# Nanobody mutations at a helical surface of DinB

Target, the damage-inducible protein DinB from Bacillaceae: MYIKNVIHQLSLCVESVFEMMEMINEEDLHFRPIDDKKSIGELVQHVCELIGADLEIMRGTSQEMMANYYTKVKCSTLDEMKSLLQKNVHDLNEIFFNMKDEELFEKTTSYWGLQYSRFEWLLEILVHFTHHRAQLHMQLVQKKGNINIQLF

Starting nanobody: EVQVVESGGGLVQPGGSLRLSCAASGFKRIFVLYDIGWYRQAPGNQHERVAIISDYGDPEYPDSVKGRFTISRDNAKNTGYLQMNSLKSEDTAVYYCATKYALLAESDDEYWGQGTQVTVSS

Backbone model:
Amino acid sequence: MYIKNVIHQLSLCVESVFEMMEMINEEDLHFRPIDDKKSIGELVQHVCELIGADLEIMRGTSQEMMANYYTKVKCSTLDEMKSLLQKNVHDLNEIFFNMKDEELFEKTTSYWGLQYSRFEWLLEILVHFTHHRAQLHMQLVQKKGNINIQLF
Amino acid sequence: EVQVVESGGGLVQPGGSLRLSCAASGFKRIFVLYDIGWYRQAPGNQHERVAIISDYGDPEYPDSVKGRFTISRDNAKNTGYLQMNSLKSEDTAVYYCATKYALLAESDDEYWGQGTQVTVSS
Repeated sequence: MYIKNVIHQLSLCVESVFEMMEMINEEDLHFRPIDDKKSIGELVQHVCELIGADLEIMRGTSQEMMANYYTKVKCSTLDEMKSLLQKNVHDLNEIFFNMKDEELFEKTTSYWGLQYSRFEWLLEILVHFTHHRAQLHMQLVQKKGNINIQLF
Repeated sequence: EVQVVESGGGLVQPGGSLRLSCAASGFKRIFVLYDIGWYRQAPGNQHERVAIISDYGDPEYPDSVKGRFTISRDNAKNTGYLQMNSLKSEDTAVYYCATKYALLAESDDEYWGQGTQVTVSS
């Protein structure tokens, strides 16, 4: 029950990101409203990779191996980013869907020393994704004006 | 209304080829978020999956059709395809296309077509 509800909420967030990505064209990817912050393209890459990145961190992946992860998943096109996001949601489902409580509440440690149970990592993934969805939504509105996407 | 419609079935001689199409319309969600599967049912048998494809993974086939059948998809046209080569009499069946929402491991968001008859006979 707990896992299904969290994954359901994550899937709603992911679905709205797919809807936003359908509104993004190649010109938009280079839009950078603030010099020290991500362009739309960089933010979409980050949104699409973060589920997989947090899953790696939850498994105890080292800082060095995380650098390899980010290189491996770097996309060149919006279509590749969509595929990356869908793969990451699939992998999250495979990991969590049938996880028993004993494993779910076992703690793992990030490479910088943060300890969460796997359930709290799942909640962190939802919070992390939703935060960056909000950033993407605002940048898209800045570039294109009001857009008709249901966020909730 | 969501519709999934198969086409391309028919009568063909052993060793021949057919290409099935699966046209989808009326989905509330973006088509890429659905897995596409082809299934077949001969009289008196249960449904057998003969191909499945997602947007992110390699196509999967059972041994009975591997190397002879090829699944593909065109997300821009909301269409899936099944290329069937080297057809055998055992391939005679009604072929169904099914689509299933891919973001949840269990989902009721699944749609089936009405089927298209494939008959392999001399």

The site lies on DinB's helices, with one stretch running from K4 to E22 and another from K82 to F97. The nanobody meets it with CDR1, CDR2 and CDR3. Residues are numbered sequentially along each chain, and every mutation is in the binder. All structures and binding effects here are computed predictions, not laboratory measurements.

## CDR3 and the contacts around target Q86

Round 1. What does L104W, a larger side chain in CDR3, do?

Prediction: It gives a better predicted binder and is carried forward. Leucine touches target I7, H8 and S11; tryptophan gives up S11 but reaches K4 and F97. Its broad ring probably helps by spanning both stretches of the site. Elsewhere, binder D55 gains a backbone hydrogen bond to target Q86, while binder L103 and A105 lose theirs to target N93.

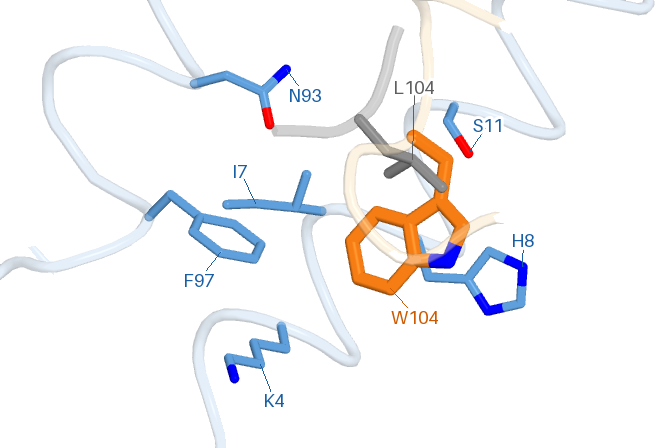
L104W near target K4, I7, H8, S11 and F97, with the old side chain gray, the new one orange and target residues blue. Only one of the repeated predictions is pictured each time, with dashes for its possible hydrogen bonds; a bond that most other predictions lack is treated as absent in the text.

Round 2. How does the hydrophobic mutation D55I fare in CDR2?

Prediction: The variant is a far poorer predicted binder. Isoleucine still rests against target Q86, but aspartate's side-chain and backbone hydrogen bonds to it disappear, which suggests that this spot needs polar pairing.

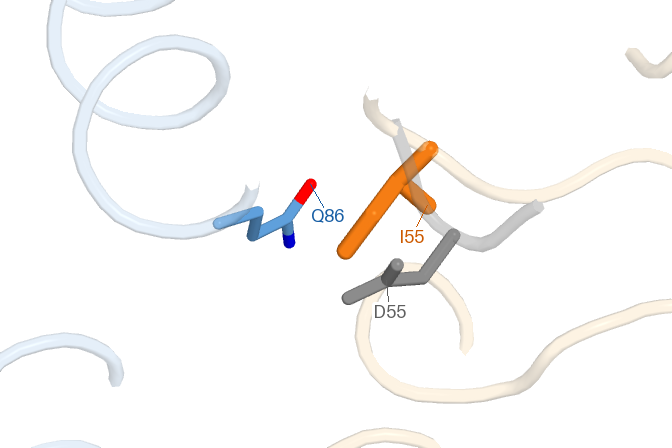
D55I beside target Q86.

Round 3. What follows from V32Q, which puts an amide in CDR1?

Prediction: A better predicted binder results, and Q32 joins W104 in the best design so far. Glutamine gives up valine's contact with target F18 and keeps the backbone hydrogen bond to target Q86. Its side chain also lies against Q86 and hydrogen-bonds to it, a pairing of amides that likely explains the gain.

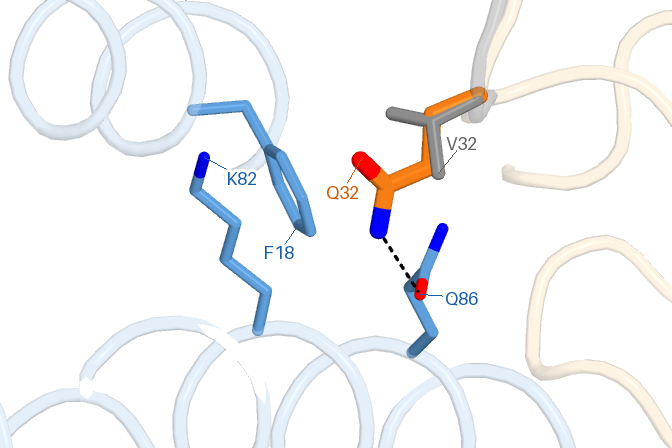
V32Q with target F18, K82 and Q86.

## The CDR1 and CDR2 surfaces

Round 4. What happens when I30P places proline in CDR1?

Prediction: This is a much poorer predicted binder than the best design so far. Isoleucine covers target F18, E19 and E22, whereas proline holds no lasting contact with DinB. Losing that cover is the likely cost, and proline may also distort the loop.

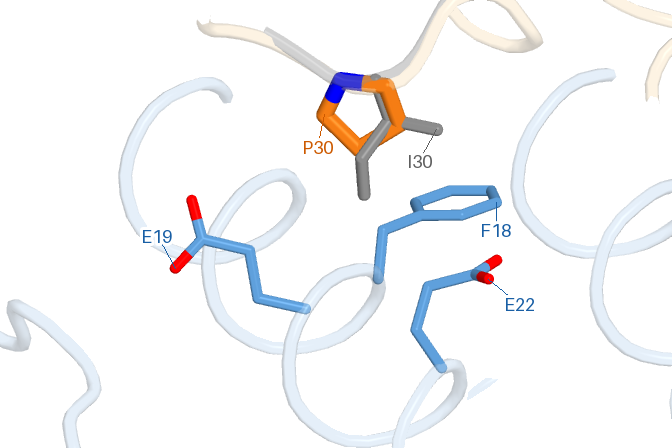
I30P with target F18, E19 and E22.

Round 5. Y56N trades a CDR2 ring for a small amide. What is the effect?

Prediction: The nanobody becomes a far poorer predicted binder. Tyrosine lies across target Q86, K87 and H90. Asparagine cannot be placed reliably, so its contacts are uncertain, but it is probably too short to cover that surface.

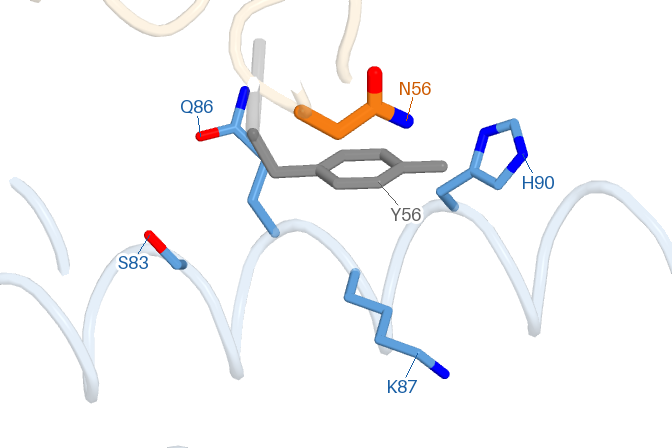
Y56N with target S83, Q86, K87 and H90.

Round 6. How does L33N, similar in size but polar, affect CDR1?

Prediction: It makes a much poorer predicted binder. Asparagine keeps leucine's contact with target F18 and adds hydrogen bonds to target E15 and Q86. However, binder R29 loses its salt bridge to E15, and binder Q32 and D55 lose side-chain hydrogen bonds to Q86. The new amide seems to compete for partners that were already well served.

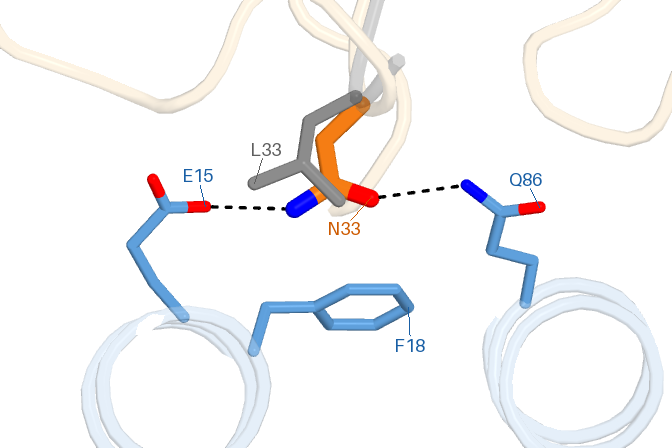
L33N among target E15, F18 and Q86.

## CDR3 near target N93

Round 7. What does proline do in CDR3, as A105P?

Prediction: The result is a better predicted binder, so P105 is kept alongside Q32 and W104. Alanine only grazes target N93, while proline sits against both N93 and F97. Binder L103 regains its backbone hydrogen bond to N93, and binder Y56 reaches target S83. The ring may both fill space and steady the loop.

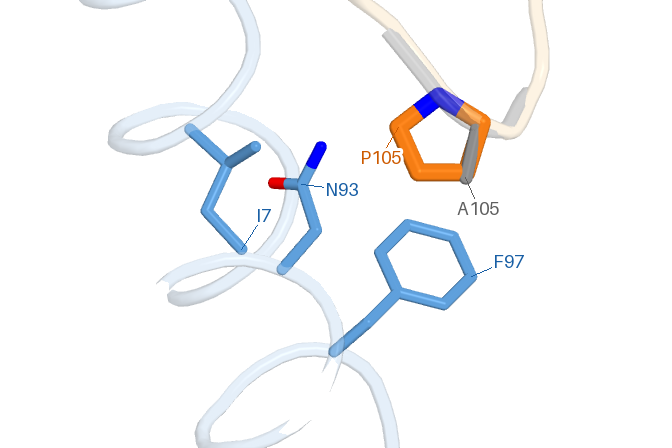
A105P with target I7, N93 and F97.

Round 8. What comes of lengthening a nearby side chain with A102M?

Prediction: This variant is a poorer predicted binder. Methionine, like alanine, merely brushes target N93. The contacts do not explain the decline.

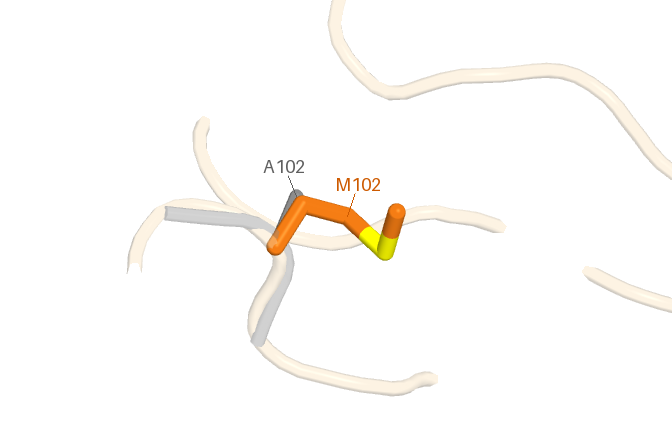
A102M, with no target residue close enough to draw.

## From target F18 to H90

Round 9. How does removing a CDR2 charge with D55N turn out?

Prediction: It yields a poorer predicted binder, though the drop is smaller than with D55I. Asparagine keeps the side-chain hydrogen bond to target Q86, but the backbone bond shifts from Q86 to target S83. A polar group appears to preserve part of aspartate's role, with charge or exact geometry supplying the rest.

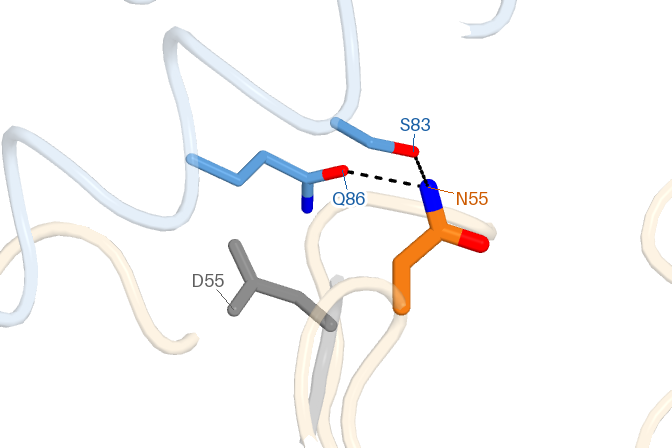
D55N with target S83 and Q86.

Round 10. What if I30L moves the branch point of this CDR1 side chain?

Prediction: Predicted binding is about the same, and I30 stays. Leucine still meets target F18 and E22 but not E19, and binder Q32 switches its side-chain hydrogen bond from target Q86 to E22. Unlike proline, either isomer seems to cover this patch adequately.

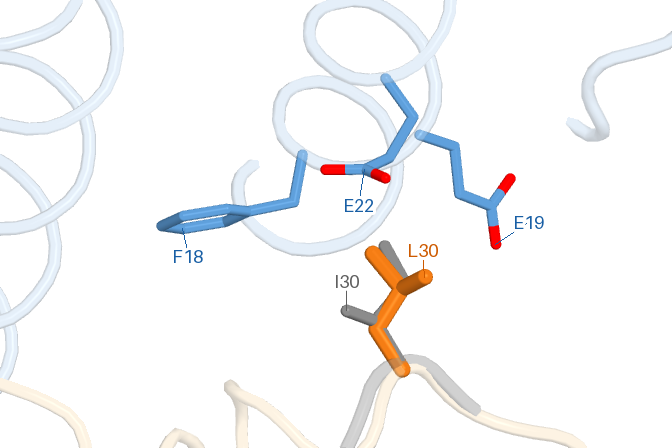
I30L with target F18, E19 and E22.

Round 11. What does Y56G, which removes a CDR2 side chain, do?

Prediction: A far poorer predicted binder results. Tyrosine spans target S83, Q86, K87 and H90, while glycine scarcely reaches S83. Binder Q32 and D55 also lose hydrogen bonds to Q86, so the ring may support the surrounding polar network.

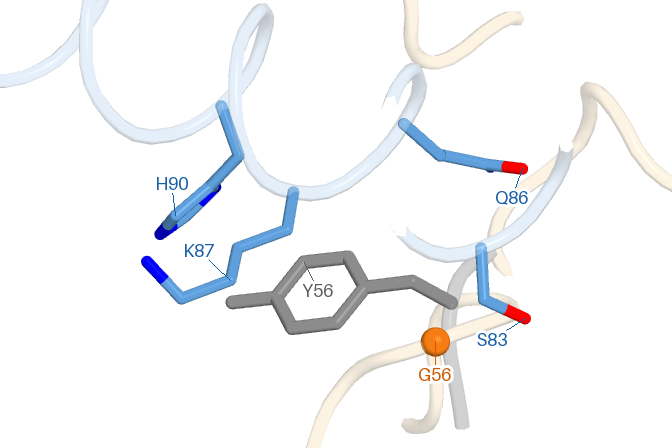
Y56G with target S83, Q86, K87 and H90.

Round 12. And what of an aliphatic side chain there, with Y56I?

Prediction: This too is a much poorer predicted binder. Isoleucine touches target Q86 and H90 but misses S83 and K87. Together with asparagine and glycine, it suggests that tyrosine's long, flat shape matters and that hydrophobicity alone cannot replace it.

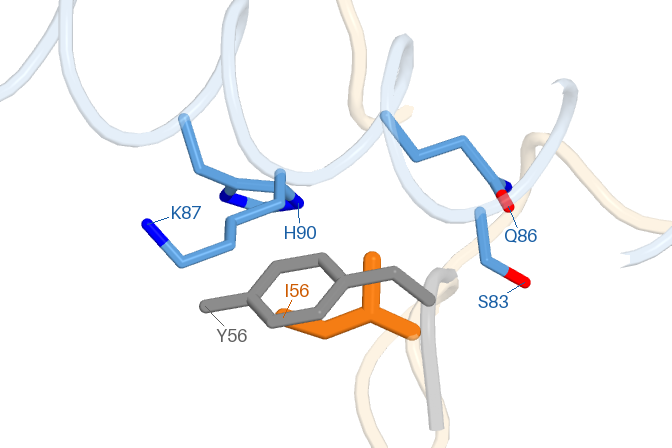
Y56I with target S83, Q86, K87 and H90.

## Around target F97 and F18

Round 13. What is the effect of shortening a CDR3 acid with E106D?

Prediction: The variant is a comparable predicted binder, and E106 stays. Aspartate keeps the salt bridge to target K4 and the contacts with K4 and F97, so the shorter reach appears sufficient.

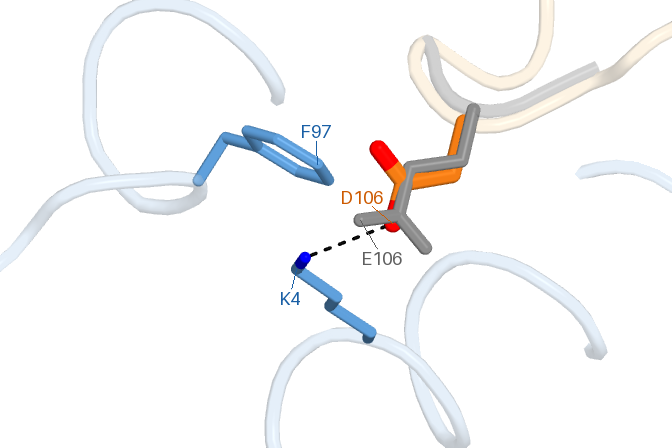
E106D with target K4 and F97.

Round 14. How does an aromatic ring fare next door, with P105Y?

Prediction: It gives a poorer predicted binder. Tyrosine keeps proline's contact with target F97 but trades N93 for I7, and binder W104 loses its own contact with F97. The bulky ring may be crowding the tryptophan.

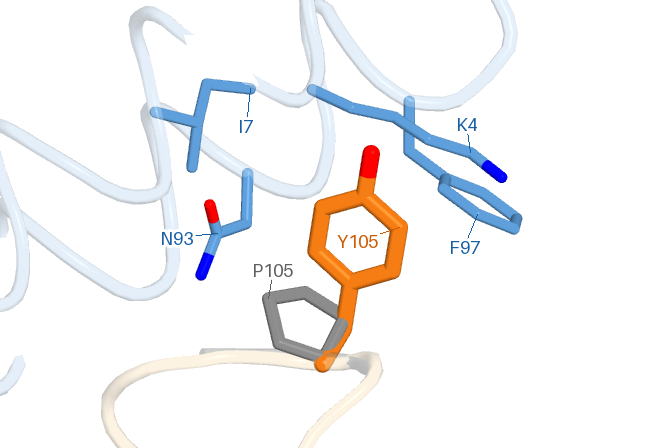
P105Y with target K4, I7, N93 and F97.

Round 15. What does the smaller, polar threonine of L33T do in CDR1?

Prediction: The nanobody is a far poorer predicted binder. Threonine still touches target F18, but despite some new contacts elsewhere, binder Q32 and D55 lose hydrogen bonds to target Q86, and binder I30 leaves target E19. As with asparagine, replacing leucine with a polar residue seems to unsettle its neighbors.

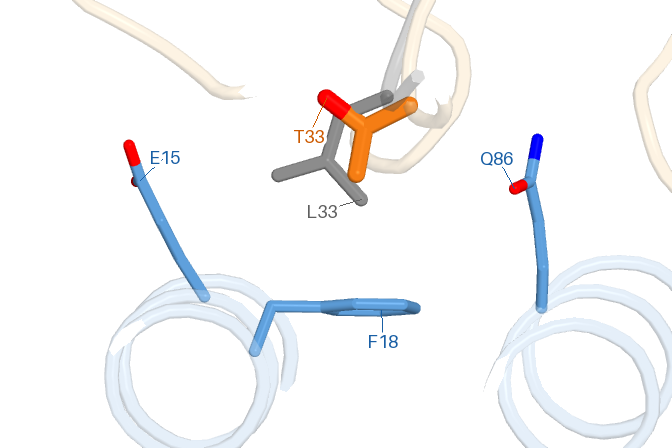
L33T among target E15, F18 and Q86.

Round 16. What happens when E106Q neutralizes the CDR3 acid?

Prediction: Predicted binding hardly changes, so E106 remains. Glutamine loses the salt bridge but still lies against target K4 and F97. The charge pair apparently adds little, as is common where water can reach it.

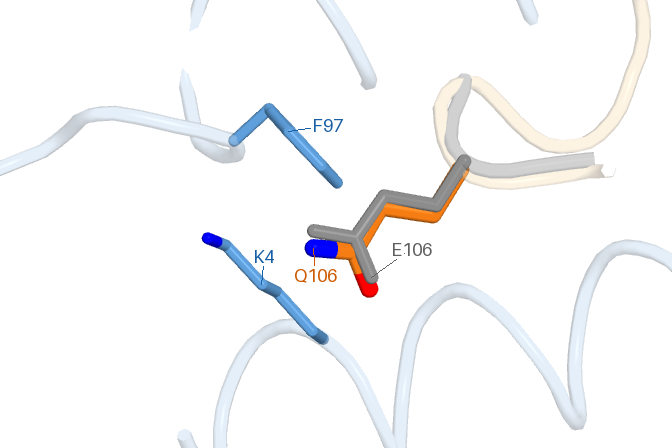
E106Q with target K4 and F97.

## The whole interface

The best design overall carries V32Q, L104W and A105P. It is a far better predicted binder than the start, and its interface is modelled with confidence.

Final nanobody: EVQVVESGGGLVQPGGSLRLSCAASGFKRIFQLYDIGWYRQAPGNQHERVAIISDYGDPEYPDSVKGRFTISRDNAKNTGYLQMNSLKSEDTAVYYCATKYALWPESDDEYWGQGTQVTVSS

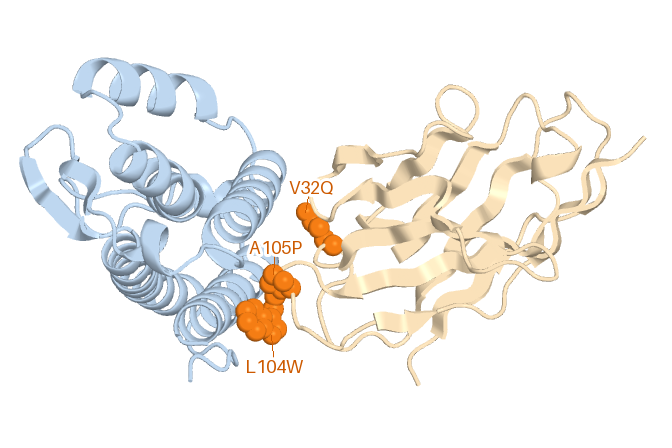
The final complex, with DinB pale blue, the nanobody pale orange and the side chains that differ from the start as orange spheres.

Around target Q86, the predictions favor hydrogen-bonding partners, glutamine at binder position 32 and aspartate at 55, beside a tyrosine at 56 that stretches from target S83 to H90. Against target F18 they favor aliphatic side chains: isoleucine or leucine at 30, and leucine at 33. Near target F97 they favor a broad tryptophan at 104 and a compact proline at 105, while 106 accepts glutamate, aspartate or glutamine. Binder R29, Y101 and L103 also contact the target, all meeting its E15, but their preferences are untested.

The predictions weigh most heavily against proline at 30, small polar residues at 33, isoleucine at 55 and loss of the ring at 56. Asparagine at 55, methionine at 102 and tyrosine at 105 carry smaller costs. A new contact is best judged together with what it does to the contacts around it.